Side-chain changes at the interface between a minibinder and a CdiI domain protein

The target is a CdiI immunity protein domain-containing protein from Weeksellaceae.

Target sequence: METSKIDEIKENISNSLNYNNIKNLTGSEYEDFVINFFKELNKYKEQGIKKKDIEAFVNDLYTRELALLDDNDKINEEKFSDLVGEIIGFCPSAFFWEIPLDDYIKKWQNIYFPYYK

Starting minibinder sequence: MVPMKDLGKVLEEYAAKRDTDPQYAYRGLKELKKQAEVMLKEVKEYKDEAFVRYGEAAIRSSIRIIKMKMKEAAEAAGEDVEPLLQ

Structure prediction before any mutation:
Amino acid sequence: METSKIDEIKENISNSLNYNNIKNLTGSEYEDFVINFFKELNKYKEQGIKKKDIEAFVNDLYTRELALLDDNDKINEEKFSDLVGEIIGFCPSAFFWEIPLDDYIKKWQNIYFPYYK
Amino acid sequence: MVPMKDLGKVLEEYAAKRDTDPQYAYRGLKELKKQAEVMLKEVKEYKDEAFVRYGEAAIRSSIRIIKMKMKEAAEAAGEDVEPLLQ
């Protein structure tokens, strides 16, 4: 994998997966964002990017975001933290890297999206 | 005691039983909620600040989802459980 390709992937993830971007999303905007974000990650999986590299980068990204999290806005923090937790394996159920993407999206449609409507 | 890492998996497994065995789903989710409340206290004992922060948020989110799924299971069983959820 080319170094410039990895840097491009990290930049794309950072521009999407950040607290300020996610906290402003409404219910349907959040659903569309999450689905498109996992489609993007699935593209990286198909390109041969290792799950561990994505996990390590997302953990590092979250650590940098700690100062931005607002203790008085728990719902918006949870929208962000649910994504982070799923990616880095805090709740290591059937994560999409190991199952078809469409089956993983059904998990979100059943478990997470109804909560954020 | 369900391991913290399995909270989401066990939640999904009980929630999936809503239509086939709603009382089983309700009771399992109620017990899981109690365990998740313990996990919320336990996650604060970890040293990694980032892990503690996303762990607290994820467990809080799970508890709120469990409450919603308990309500769905109770409705599927034909019982009014709103007093039990408060």

All structures and changes in binding described here are computational predictions, unconfirmed by measurement.

With A57->G, the binder is predicted to hold the target far less firmly than the starting design does. A57, in the binder's third helix, rests against target E77, whereas the glycine variant cannot be placed reliably on the target. Glycine removes the methyl group and makes a helix more flexible, and either effect could contribute. The starting design remains the running best.

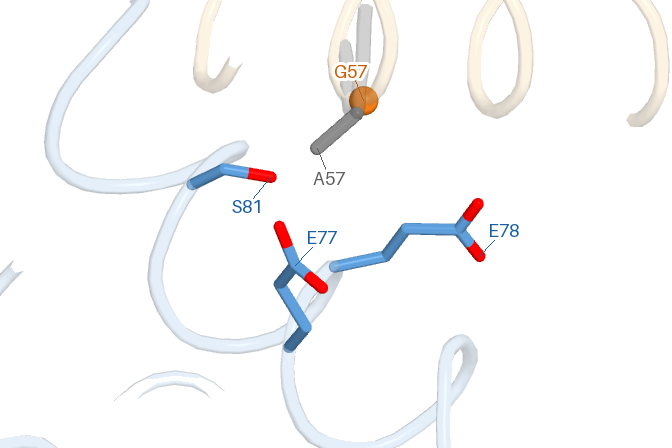
Binder mutation A57->G with target E77, E78 and S81, showing the old side chain in gray, the new one in orange and target residues in blue. In every panel, a dashed line is a polar contact in that particular model; some don't hold up in repeat predictions, and the text doesn't count them.

As for R60->Y/R64->I/I65->W, the binder ends up with far worse predicted binding. Originally, binder R60 forms salt bridges with target E77 and E78, binder R64 pairs with E78 and hydrogen-bonds to target Y115, and binder I65 lies against target I111, Y112 and Y115. No dependable arrangement emerges for the variant. Lost charge pairing is a plausible cause, but it cannot be separated from the added bulk of tryptophan.

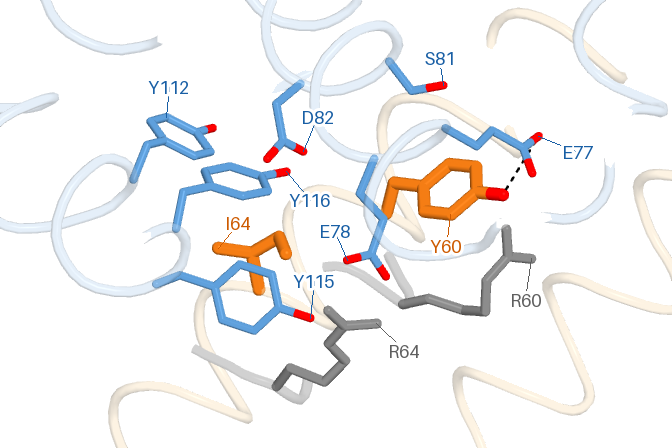
Binder mutations R60->Y/R64->I with target residues including E77, E78 and Y115.

E12->Y/A50->V/G55->V is computed to be far weaker than the running best. E12, in the binder's first helix, makes a salt bridge with target K107 and a hydrogen bond to target S93. Binder A50 meets target T63, and binder G55 only grazes target F90. Tyrosine gives up the charge and the valines may crowd their sites, although the variant's position is too uncertain to tell.

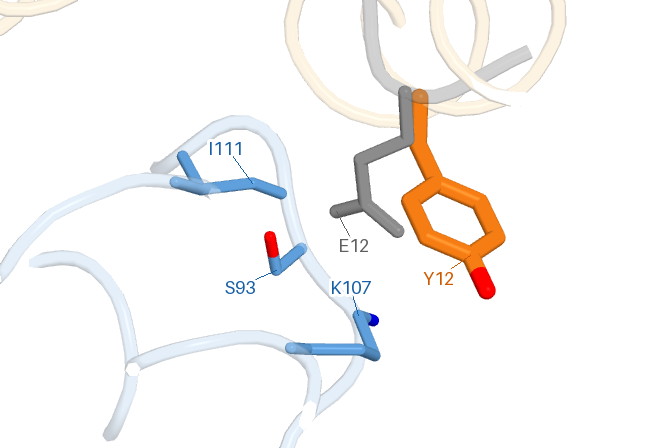
Binder mutation E12->Y with target S93, K107 and I111.

Consider Y54->L. Relative to the running best, the predicted affinity is greatly raised. The binder's tyrosine sits against target Y62, V84, I88 and F90, with a backbone hydrogen bond to Y62. Leucine keeps all of these and also reaches target S81 and G85, which suggests that it settles more snugly into this largely hydrophobic pocket. Nearby, target Y62 now meets binder A50 in place of R53, and binder I59 leaves target F90. The mutation is carried forward.

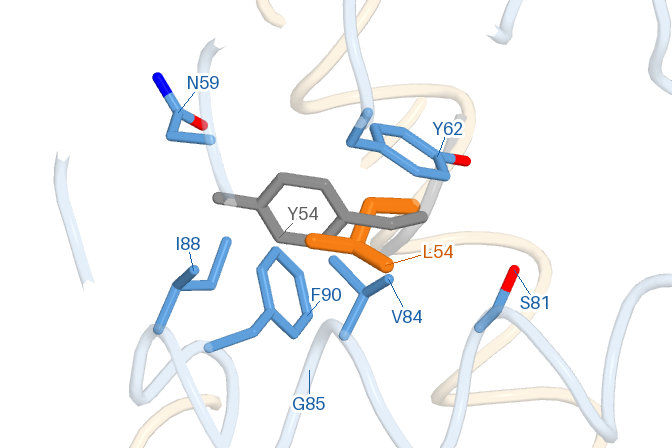
Binder mutation Y54->L with target residues including Y62, S81, V84, G85, I88 and F90.

Think of L54->V as a large downgrade to predicted binding. Valine retains the backbone hydrogen bond and the packing with target Y62 and S81, but loses target V84, G85, I88 and F90. It is apparently too short to fill the pocket, so hydrophobic character alone seems insufficient. Leucine stays.

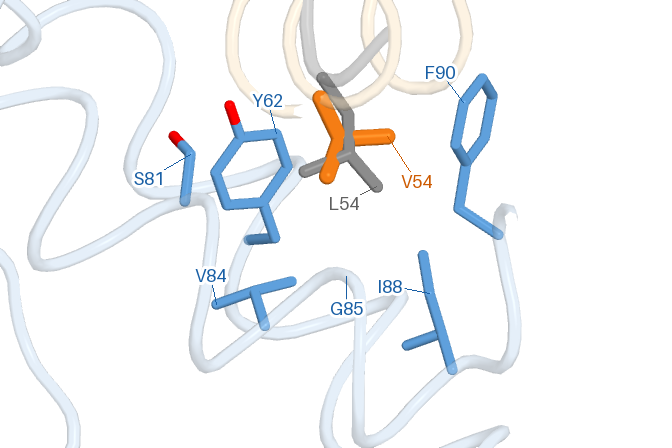
Binder mutation L54->V with target Y62, S81, V84, G85, I88 and F90.

A50->M/R53->M/R60->N, applied to the running best, yields a far looser binder in the prediction. Binder A50 had touched target Y62, while binder R53 formed salt bridges with target D71 and E77, and binder R60 with target E77 and E78. The variant has no trustworthy docked structure. Removing both positive charges from this acidic surface is probably costly, though the larger residue at binder position 50 may also matter.

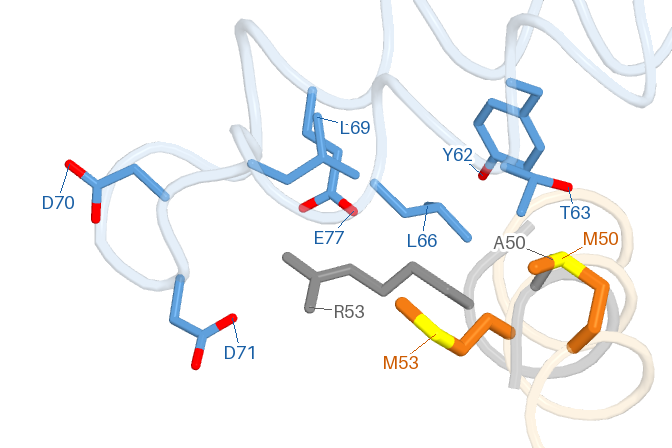
Binder mutations A50->M/R53->M with target residues including Y62, L66, D71 and E77.

With E12->W/A57->P/R64->H, the binder is expected to hold the target far less firmly. Binder W12 still leans on target K107 and I111, but without the glutamate's salt bridge or hydrogen bond. Binder H64 merely touches target Y115 and gives up the pairing with target E78. Binder P57 adds contact with target E78 and S81, yet proline tends to disrupt a helix, so each mutation is a possible culprit.

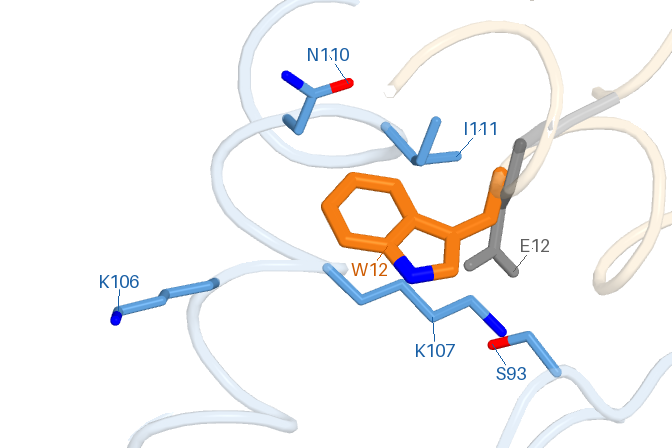
Binder mutation E12->W with target residues including S93, K107 and I111.

As for S61->N/R64->W/K69->H, modelled binding ends up far worse. Binder N61 preserves the serine's hydrogen bond to target D82. Binder W64 reaches target K117 and the Y115 backbone but loses the salt bridge to target E78, while binder H69 trades hydrogen bonding with target N110 for the I111 backbone. The new contacts may be poor compensation for those of the charged side chains.

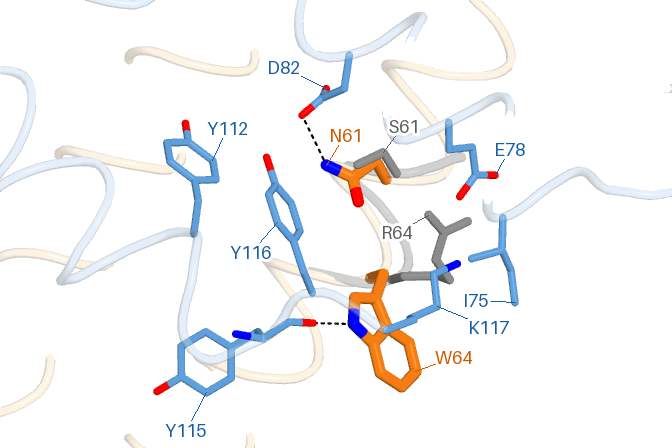
Binder mutations S61->N/R64->W with target residues including E78, D82, Y115 and K117.

Against the running best, A50->V/A57->V/R60->W is predicted to be much weaker. Both valines touch more of the target than the alanines did, and binder W60 lies along target K74, I75 and E78. However, the arginine's salt bridges to target E77 and E78 disappear, as does the backbone hydrogen bond between binder L54 and target Y62. Extra packing does not appear to replace these polar interactions.

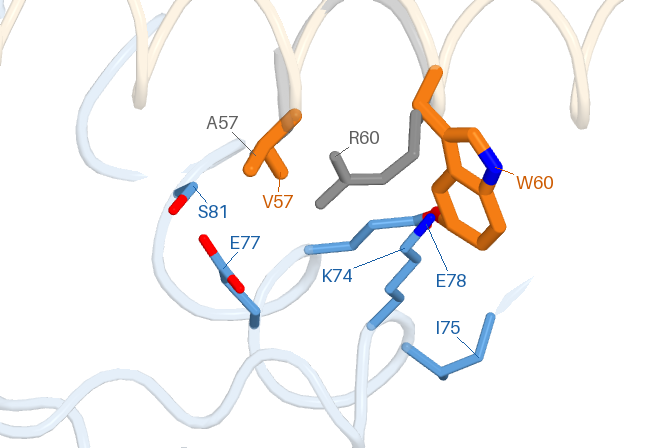
Binder mutations A57->V/R60->W with target K74, I75, E77, E78 and S81.

Consider L11->K/F51->G/R60->I. The computed affinity is sharply lowered. Beforehand, binder L11 just brushes target I111, binder F51 rests on target F90, and binder R60 pairs with the target's glutamates. The new contacts cannot be established, but the variant sheds both an aromatic ring and the arginine's charge, and the glycine may loosen the helix.

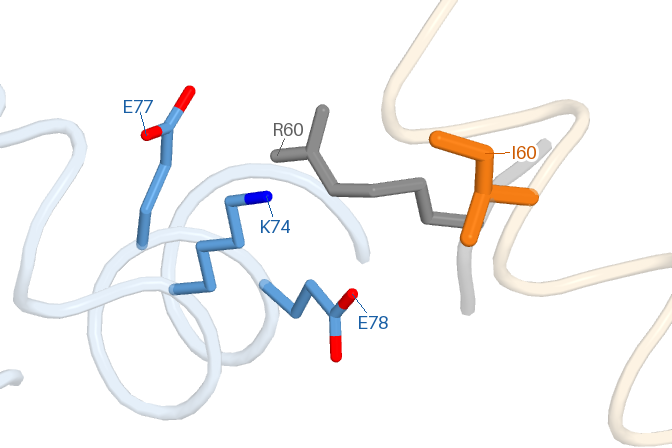
Binder mutation R60->I with target K74, E77 and E78.

G55->L amounts to a large downgrade in predicted binding. The binder's glycine scarcely reaches target F90, whereas leucine packs against it, and no contact is lost elsewhere. The contacts therefore do not explain the result. One possibility is that this position has little room for a side chain.

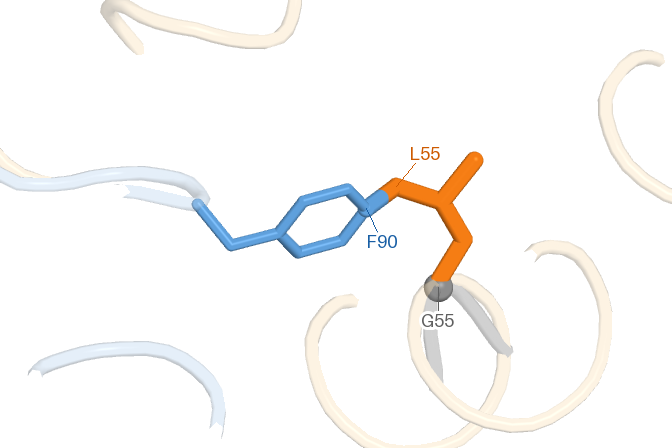
Binder mutation G55->L with target F90.

S61->K yields a binder modelled as far looser than the running best. Binder S61 touches target E78 and hydrogen-bonds to target D82. Lysine lies against target D82 and Y112 with neither that bond nor a salt bridge, and binder L54 loses its backbone hydrogen bond to target Y62. The site seems to suit a short hydrogen-bonding group, and a positive charge beside an acid does not guarantee a pairing.

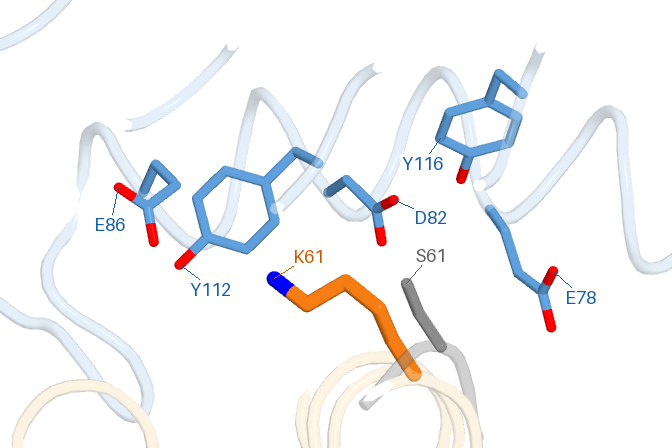
Binder mutation S61->K with target residues including E78, D82 and Y112.

With G55->S/A57->I/K69->A, the predicted hold on the target is far less firm. The mutations enlarge the small binder residues facing target F90 and E77 and remove the lysine that hydrogen-bonds to target N110. Crowding and lost hydrogen bonding are both plausible, but the variant's placement is too doubtful to distinguish them.

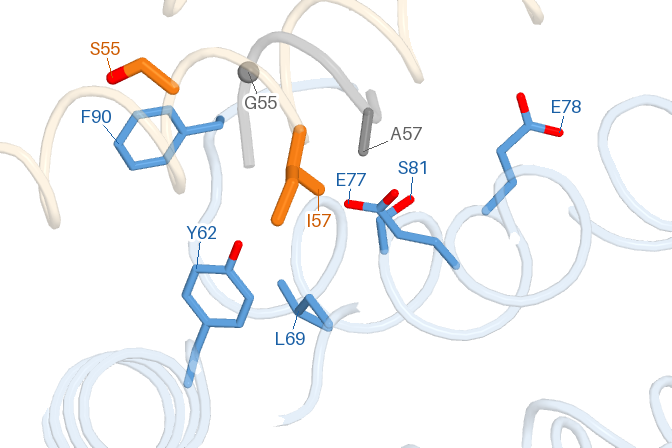
Binder mutations G55->S/A57->I with target residues including E77, S81 and F90.

As for R60->Y alone, the binder ends up with worse predicted binding. Tyrosine makes only glancing contact with target E78, where arginine formed salt bridges with both E77 and E78. This isolated change suggests that those pairings outweigh any repulsion between binder R60 and nearby target K74.

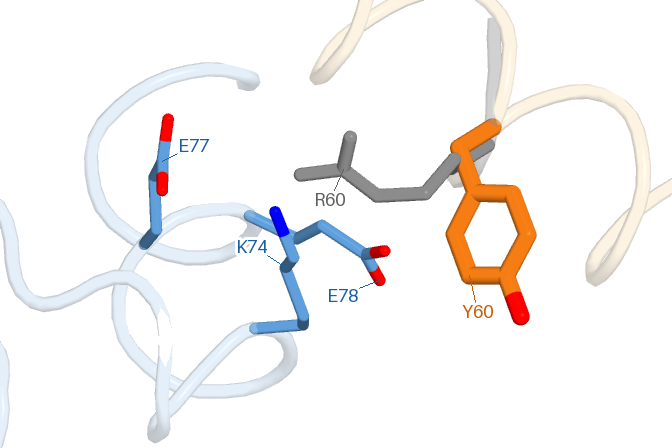
Binder mutation R60->Y with target K74, E77 and E78.

F51->Y/A58->R/M68->K is computed to be stronger than the running best. Binder A58 touched only target F90. The arginine forms salt bridges with target D82 and E86 and hydrogen-bonds to target Y112 and the backbone of F90 and C91. Binder Y51 stays on target F90, and binder K68 keeps target Y115 but loses P114. Binder R64 also shifts its hydrogen bonding to target Y116 and the Y115 backbone. The new arginine's network is the likeliest source of the gain, although no variant isolates it. All three mutations are carried forward.

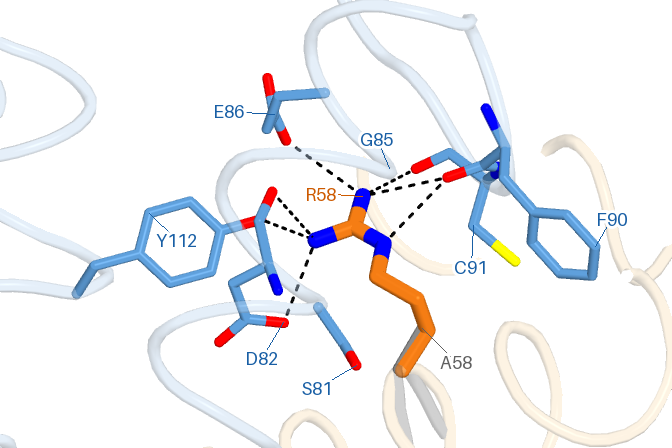
Binder mutation A58->R with target residues including D82, E86, F90, C91 and Y112.

Consider Y51->F/L54->Y/R58->A. Relative to the running best, the predicted affinity is greatly lowered. Binder F51 still meets target F90, but binder Y54 lacks the leucine's contacts with target S81, V84 and G85, and binder A58 has none of the arginine's polar bonds. Binder R60 also loses its salt bridge to target E77. This variant differs from the start only by M68->K, so that mutation alone does not reproduce the predicted gains.

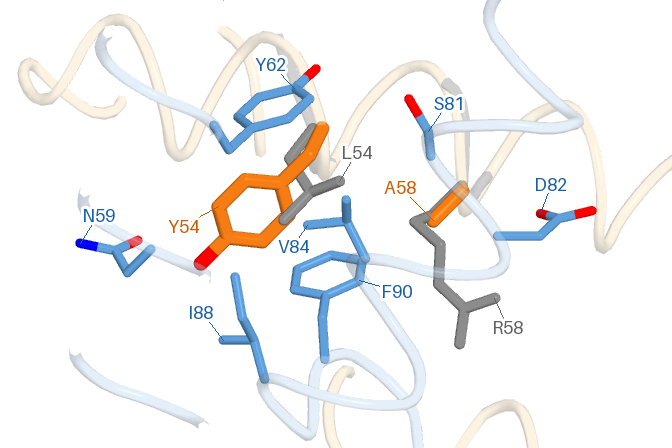
Binder mutations L54->Y/R58->A with target residues including Y62, S81, D82, V84 and F90.

The best design overall carries F51->Y/Y54->L/A58->R/M68->K. It is predicted to bind far better than the starting design, and its interface is modelled with confidence.

Final sequence: MVPMKDLGKVLEEYAAKRDTDPQYAYRGLKELKKQAEVMLKEVKEYKDEAYVRLGEARIRSSIRIIKKKMKEAAEAAGEDVEPLLQ

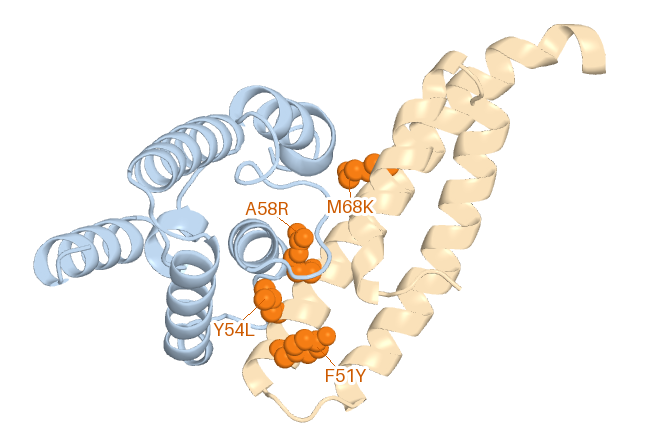
The whole final complex, with the target in pale blue, the binder in pale orange and the side chains that differ from the start as orange spheres.

The predictions favor a binder whose third helix combines a fitted hydrophobic anchor with arginines facing the target's acidic residues. The anchor is leucine at binder position 54, in the pocket lined by target Y62, V84, I88 and F90, where both valine and tyrosine fare much worse. Binder R53, R58, R60 and R64 together engage target D71, E77, E78, D82 and E86, although only R60 is tested alone. The favored design also keeps an aromatic ring at binder position 51 against target F90, binder I65 against target I111, Y112 and Y115, binder K69 bonded to target N110, and binder E12 paired with target K107. Support for these last choices comes only from combined mutations.

Between the larger side chains, the predictions favor small ones: glycine at binder position 55, alanine at 57, and serine at 61 to hydrogen-bond with target D82. They argue against adding bulk at these sites, trimming position 57 to glycine, or exchanging salt-bridging residues for neutral ones, even where the replacement touches more of the target.